Biochemist: What is the target, and where does the binder sit?

Structural biologist: It is translation initiation factor IF-3 from Rhodobacterales. The site spans a helix and the neighbouring strands and loops. Every structure and binding outcome here is computed, with no measurement behind it.

Biochemist: The target sequence is MARAGCNNQRTHTIARRPHNAPPQRETGPRINDRIRGTEIRLIGADGENVGVVTPARAMQMAEEAGLDLVEISPTAVPPVCKIMDFGKFKYETQKREAEARKKQKIIEIKEIKFRPGTDTHDYDVKMRSVVKFLEEGDKVKVTLRFRGREMAHQDLGLELLKRVEADVAELGKIESFPRLEGRQMVMMIGPK

Our first working design, a 63-residue minibinder, is SEEERERRVRESINTYSKYAKQMLKFGKITQKQLNEFLREISGAKSAKEAARIYLRFFKKVNQ

Predicted structure:
Amino acid sequence: MARAGCNNQRTHTIARRPHNAPPQRETGPRINDRIRGTEIRLIGADGENVGVVTPARAMQMAEEAGLDLVEISPTAVPPVCKIMDFGKFKYETQKREAEARKKQKIIEIKEIKFRPGTDTHDYDVKMRSVVKFLEEGDKVKVTLRFRGREMAHQDLGLELLKRVEADVAELGKIESFPRLEGRQMVMMIGPK
Amino acid sequence: SEEERERRVRESINTYSKYAKQMLKFGKITQKQLNEFLREISGAKSAKEAARIYLRFFKKVNQ
Repeated sequence: MARAGCNNQRTHTIARRPHNAPPQRETGPRINDRIRGTEIRLIGADGENVGVVTPARAMQMAEEAGLDLVEISPTAVPPVCKIMDFGKFKYETQKREAEARKKQKIIEIKEIKFRPGTDTHDYDVKMRSVVKFLEEGDKVKVTLRFRGREMAHQDLGLELLKRVEADVAELGKIESFPRLEGRQMVMMIGPK
Repeated sequence: SEEERERRVRESINTYSKYAKQMLKFGKITQKQLNEFLREISGAKSAKEAARIYLRFFKKVNQ
């Protein structure tokens, strides 16, 4: 179920950023006229090894192709440069890095709902889910919603959440102590 | 039994005291408010009373 592009297709033109802002220090590779030196090893757009040329000759070839000259290995002797679409490369690199960060830092918050009158069986079933999620590295939002006459017994709800904390004390830690939010009591548990 | 009831009361007092101490840590209450709460909850005679003392305190400081 891929939704990555749908929101972008529905948005209006992104607001323009000020182009007259002073340039900041560049952290990416040297490109085009920033490439210095007397000689470079040039790789063509198709991956062809063109050989050792001057930066000026390499720039001419990049311009003729309508592309950029990018220094891909500044530590090589001579430095290695490649003709490519730098904007596309930068976009694809940023996309790959963002996806890698998501994969590495996917911490989900799972919600488990209780009622003030939760019986032993239902409690045990829900607690198995709480334990499972904590073992998987997820955070658990424990929610207890009061209905009608149950609002008079908020102390029972607090006692239930206290029991949940105690039962997972070896696996989790309280990240948010039990608190009232309207008609519900909420506690957040993170993995240890 | 009387012994088990006393254990549950102590456990409740300890737990709700921990919650109030976290409120202090996060800047939700002052040390004076915490000390006053700890004095009050130490007199609780049942787990239910301890819970009610905590809820009253929570509602007071979040008004």

Mutations are always in the binder. What does p.Thr15Ile do?

Structural biologist: Thr15, in helix 1, rests against target Lys162. The predicted effect is negative. Isoleucine keeps that contact, but binder Tyr19 stops packing against target Glu165, so the larger side chain may disturb its neighbour.

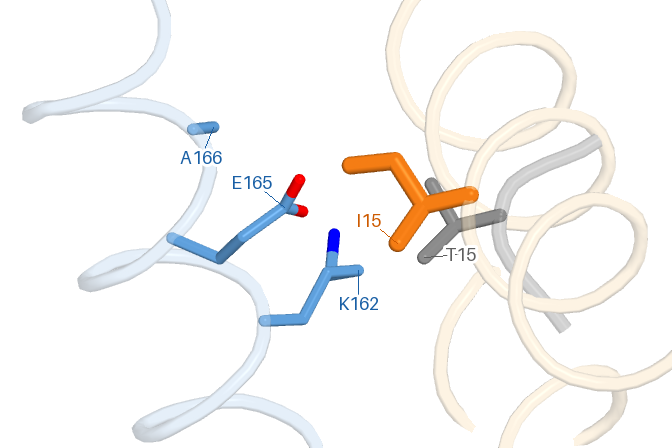
p.Thr15Ile beside target Lys162 and Glu165, with the old side chain gray, the new one orange and target residues blue. In every panel, a dashed line is a polar contact in that particular model; the description keeps to bonds found in a majority of the models.

Biochemist: And p.Tyr54Phe, in helix 3?

Structural biologist: Tyr54 lies against target Leu158. Predicted affinity falls sharply, and the variant cannot be placed reliably. Only the hydroxyl is removed, which suggests that a polar group matters here.

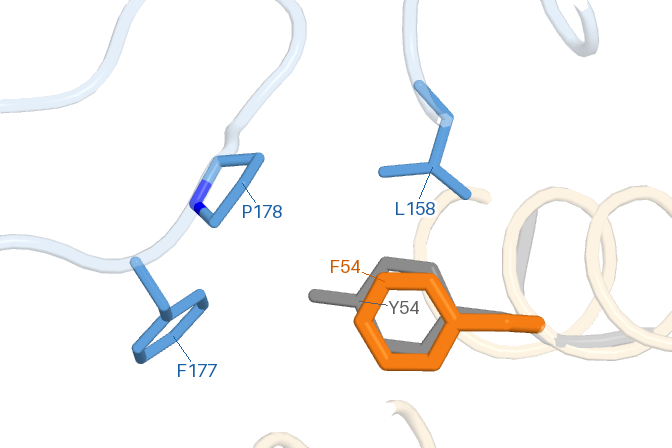
p.Tyr54Phe near target Leu158, Phe177 and Pro178.

Biochemist: What about p.Tyr19Phe?

Structural biologist: Tyr19, in helix 1, hydrogen-bonds to target Glu165 and packs against it, Phe177 and Pro178. The mutation is predicted to be harmful. Phenylalanine touches target Ile174, Phe177 and Pro178 but loses Glu165, probably the source of the cost.

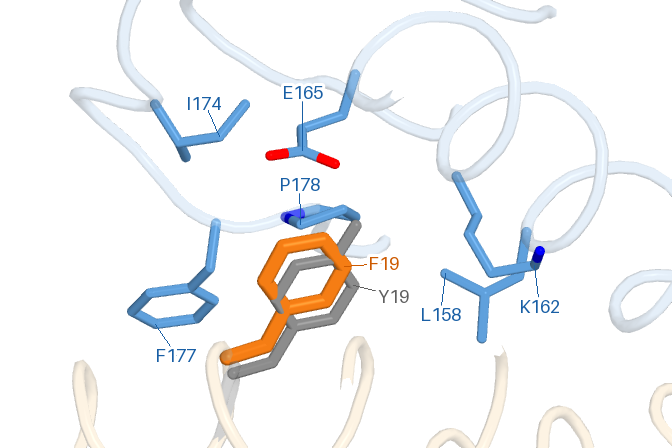
p.Tyr19Phe among target Glu165, Ile174, Phe177 and Pro178.

Biochemist: And p.Tyr19Gly?

Structural biologist: That removes both the hydroxyl at target Glu165 and the ring at Phe177. There is a predicted loss, with no dependable pose. Glycine probably leaves a gap and may loosen the helix.

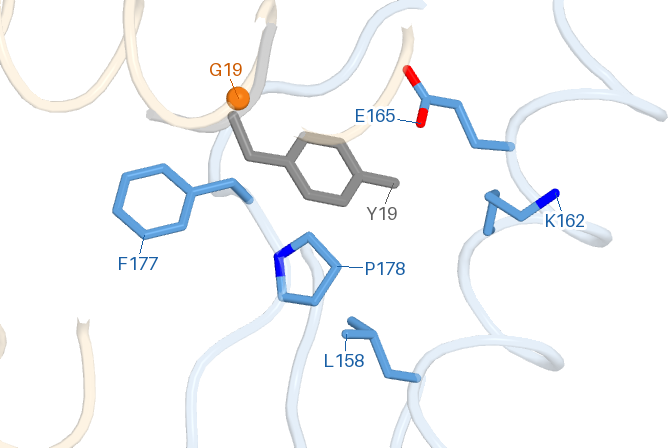
p.Tyr19Gly laid onto the working design's pose, near target Glu165 and Phe177.

Biochemist: How does p.Ala51Lys fare?

Structural biologist: Ala51, in helix 3, sits against target Asp155 and Glu159. The predicted effect is strongly negative, and no clear complex emerges. Despite the acidic neighbours, there may be too little room for lysine.

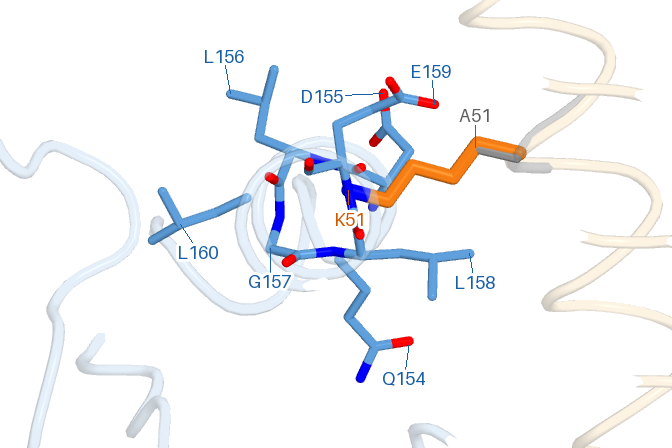
p.Ala51Lys laid onto the working design's pose, near target Asp155 and Glu159.

Biochemist: What happens with p.Tyr54Trp?

Structural biologist: Enlarging the ring against target Leu158 is predicted to be harmless, but brings no clear gain, so tyrosine stays. Tryptophan touches target Leu158 and Phe177 and hydrogen-bonds to the Pro178 backbone, while binder Tyr19 loses target Glu165. Unlike phenylalanine, both tolerated rings can donate a hydrogen bond, which may be what counts.

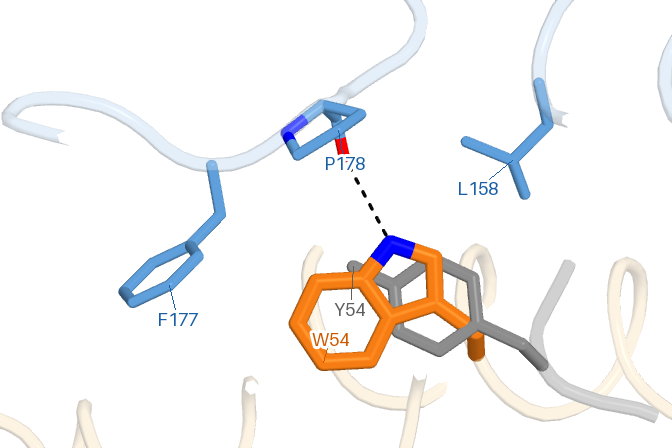
p.Tyr54Trp beside target Leu158, Phe177 and Pro178.

Biochemist: And p.Tyr19Lys?

Structural biologist: This replaces the tyrosine spanning target Glu165, Phe177 and Pro178. The variant is far less likely to bind, by the model, and its placement is uncertain. Lysine could pair with glutamate, but presumably cannot replace the ring's packing.

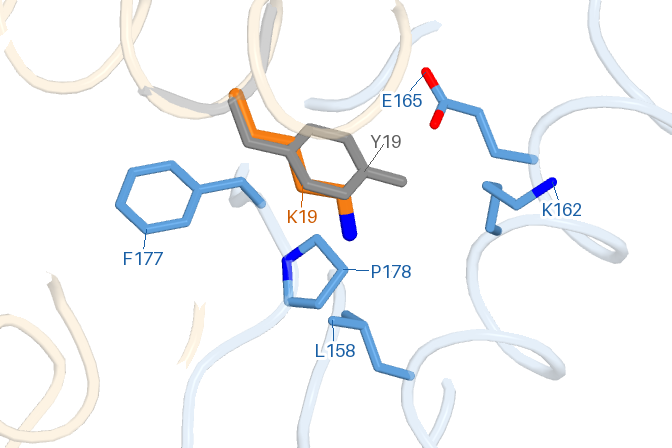
p.Tyr19Lys laid onto the working design's pose, near target Glu165, Phe177 and Pro178.

Biochemist: What about p.Tyr16Val?

Structural biologist: Tyr16, in helix 1, touches target Leu158 and Lys162 and hydrogen-bonds to Glu159. Predicted affinity is about unchanged, and tyrosine stays. Valine only grazes Leu158, but new contacts elsewhere, including binder Phe26 against target Phe177, may compensate.

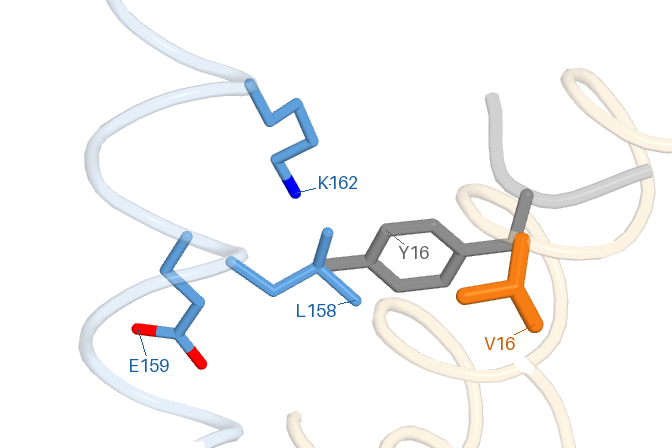
p.Tyr16Val near target Leu158, Glu159 and Lys162.

Biochemist: And p.Ser12Met?

Structural biologist: Ser12, in helix 1, hardly reaches target Glu159 and Lys162. There is a large predicted gain, and this becomes the working design. Methionine packs against both, probably filling space along their aliphatic stems. Binder Arg8 also gains a salt bridge to target Glu159, and binder Tyr19 and Phe26 reach target Ile174 and Phe177 respectively, though some other packing is lost.

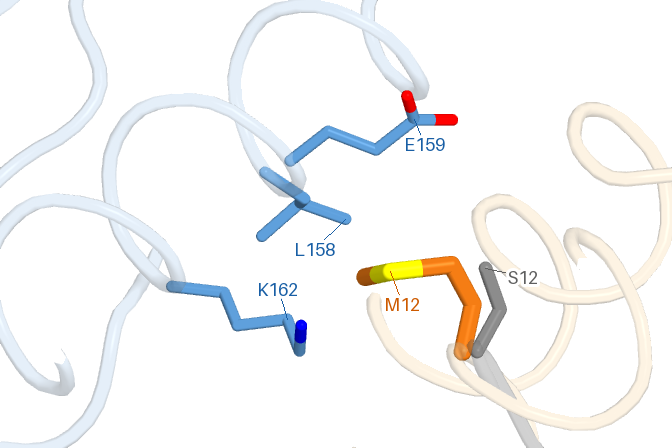
p.Ser12Met near target Leu158, Glu159 and Lys162, with the old binder laid onto the new pose.

Biochemist: With Met12 in place, what does p.Ala47Trp do?

Structural biologist: Ala47, in helix 3, touches target Asp155. Predicted affinity falls steeply, leaving no trustworthy pose. The indole is probably too bulky for such a close approach.

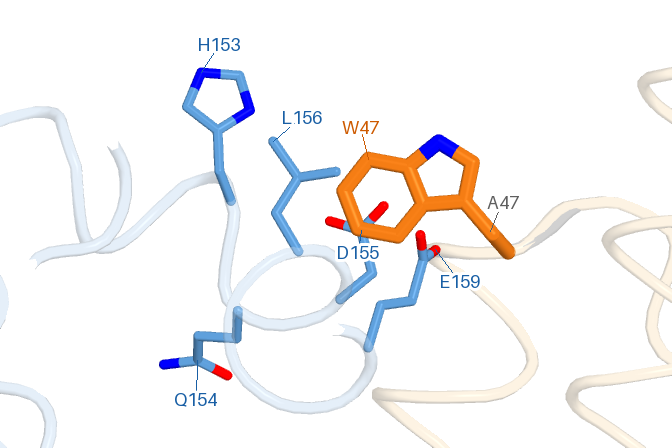
p.Ala47Trp laid onto the working design's pose, near target Gln154, Asp155 and Leu156.

Biochemist: And p.Phe58Leu?

Structural biologist: Phe58, in helix 3, lies against target Phe177 and Arg179. The mutation is predicted to be very harmful, and the docking is unresolved. Leucine's branched shape may fit poorly, though the contacts do not establish why.

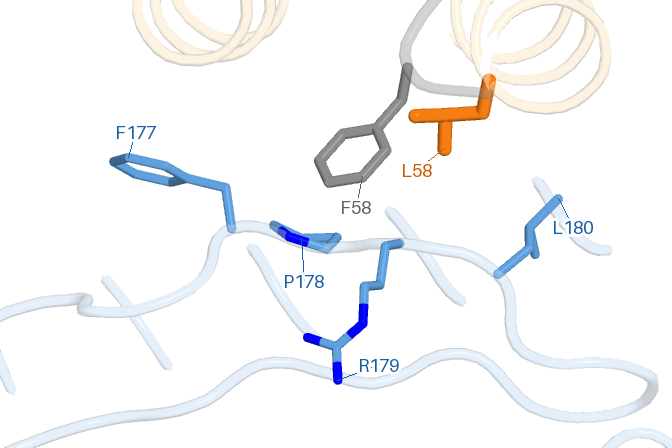
p.Phe58Leu beside target Phe177 and Arg179.

Biochemist: How about p.Leu55Tyr?

Structural biologist: Leu55, a helical turn earlier, contacts target Gln154 and Leu158. The predicted loss is large, with no convincing arrangement of the chains. A long, rigid ring probably overfills the space.

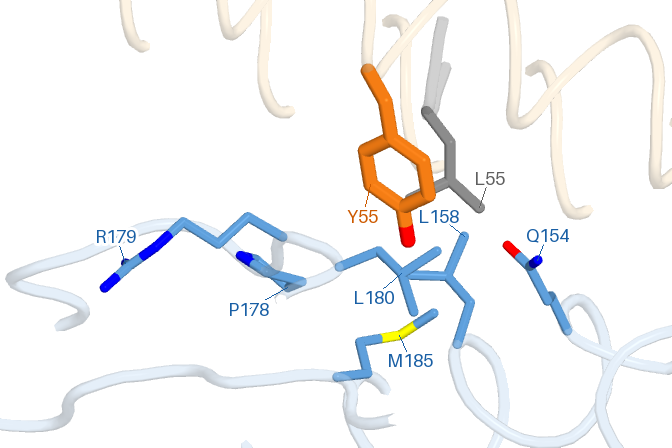
p.Leu55Tyr among target Gln154, Leu158 and Met185.

Biochemist: What does p.Ala51His do?

Structural biologist: Ala51 now rests on target Asp155. By the model, this variant is much less likely to bind, and it has no settled pose. Histidine and lysine differ chemically but both outsize alanine, pointing to crowding.

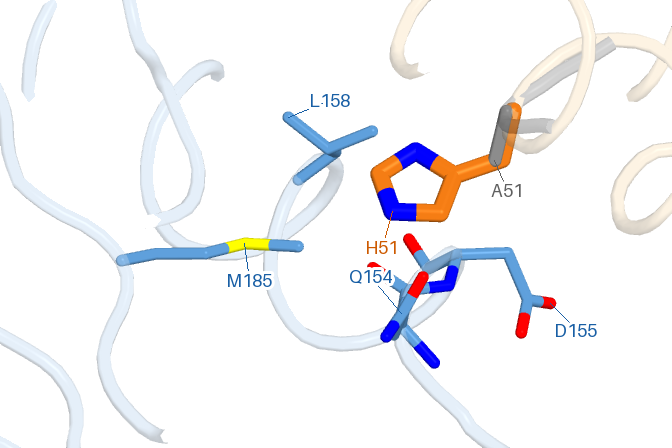
p.Ala51His laid onto the working design's pose, near target Asp155 and Leu158.

Biochemist: And p.Gln22Glu?

Structural biologist: Gln22, in helix 1, leans on target Phe177. The predicted effect is strongly negative. Glutamate keeps that contact, so packing does not explain it. A negative charge may be costly against an aromatic ring.

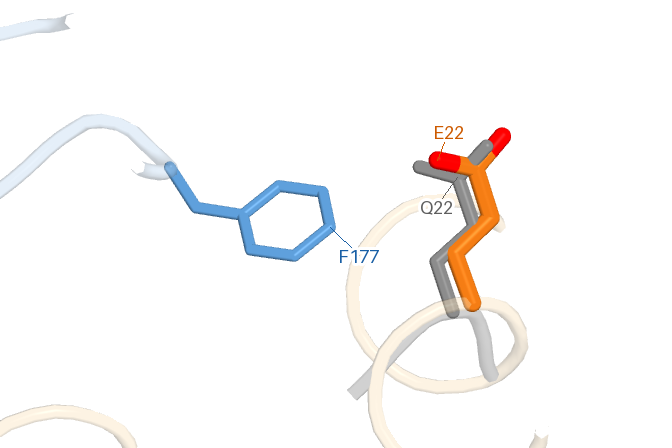
p.Gln22Glu beside target Phe177.

Biochemist: What about p.Phe26Glu?

Structural biologist: Phe26, a turn further along, also meets target Phe177. Predicted affinity falls. Glutamate scarcely touches the ring, and the lost hydrophobic cover probably outweighs a new contact between binder Tyr54 and target Pro178.

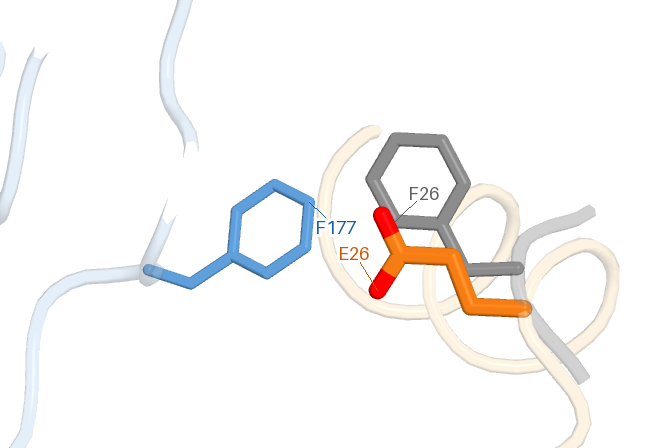
p.Phe26Glu beside target Phe177.

Biochemist: And p.Arg8Glu?

Structural biologist: Arg8, in helix 1, forms salt bridges with target Asp155 and Glu159. Reversing the charge brings a predicted loss. Glutamate makes no lasting target contact, and the acidic patch probably repels it.

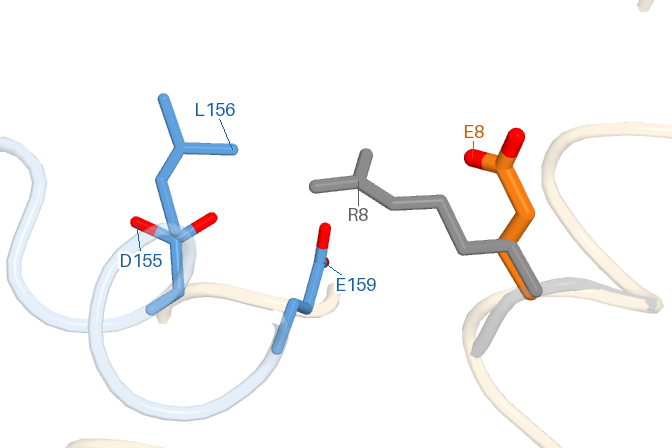
p.Arg8Glu near target Asp155 and Glu159.

Biochemist: What happens with p.Phe58Ala?

Structural biologist: This removes the ring against target Phe177 and Arg179. Predicted affinity rises, and Ala58 joins the working design. Alanine only brushes target Pro178 and Arg179, while binder Tyr54 now packs against Pro178. Perhaps alanine lets the helix settle, whereas leucine loses the ring without freeing enough room, but that is tentative.

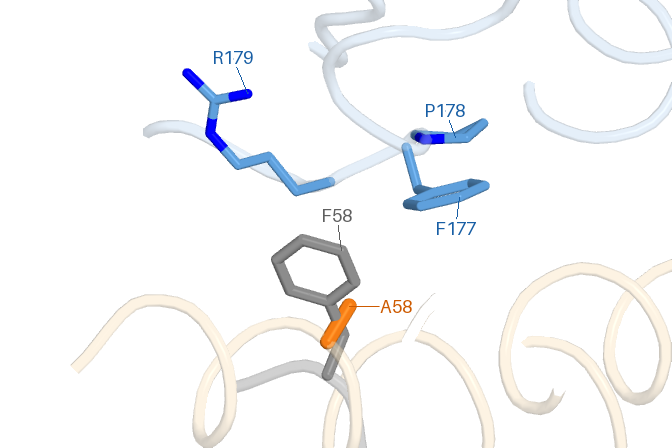
p.Phe58Ala near target Phe177, Pro178 and Arg179.

Biochemist: And p.Tyr19Trp?

Structural biologist: Here Tyr19 hydrogen-bonds to target Glu165 and touches Ile174, Phe177 and Pro178. The mutation is predicted to be harmful. Tryptophan retains only Phe177, and target Lys162 trades binder Met12 and Thr15 for Tyr16 and Tyr54. The larger ring seems to shift the interface.

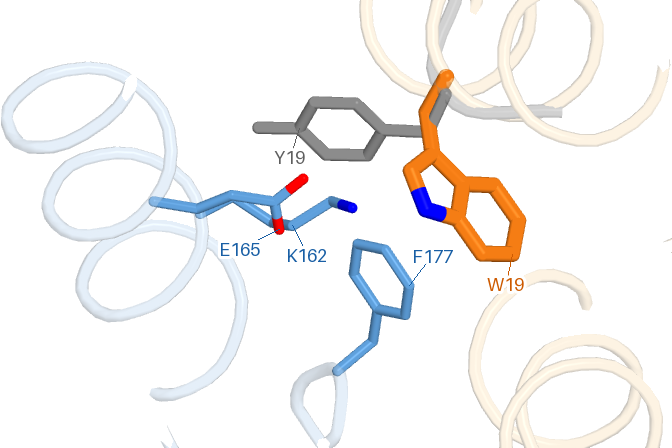
p.Tyr19Trp near target Lys162, Glu165 and Phe177, with the old binder laid onto the new pose.

Biochemist: Which design comes out best overall?

Structural biologist: The one carrying p.Ser12Met and p.Phe58Ala, a large predicted gain over the start. Its sequence is SEEERERRVREMINTYSKYAKQMLKFGKITQKQLNEFLREISGAKSAKEAARIYLRFAKKVNQ

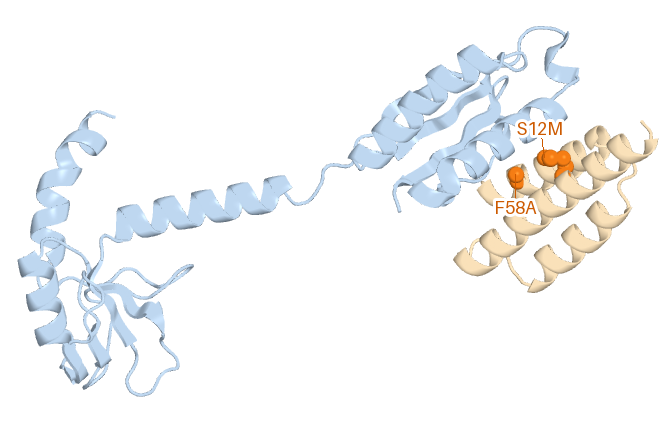
The final complex, with the target pale blue, the binder pale orange, and binder Met12 and Ala58 as orange spheres.

Biochemist: So what does this target want from a binder?

Structural biologist: On helix 1, the predictions favor a long hydrophobic Met12 against target Leu158, Glu159 and Lys162, and a positive Arg8 beside target Asp155 and Glu159. Tyr19 beats every replacement tried, apparently by combining ring packing with a hydrogen bond to target Glu165. Around target Phe177, they favor the binder's neutral Gln22 and aromatic Phe26.

On helix 3, they favor an aromatic hydrogen-bond donor at 54, where the final tyrosine bonds to the target's Pro178 backbone, along with leucine at 55 and small alanines at 47, 51 and 58. They argue against bulk at 47 and 51, glutamate at 8, 22 or 26, isoleucine at 15, tyrosine at 55 and leucine at 58.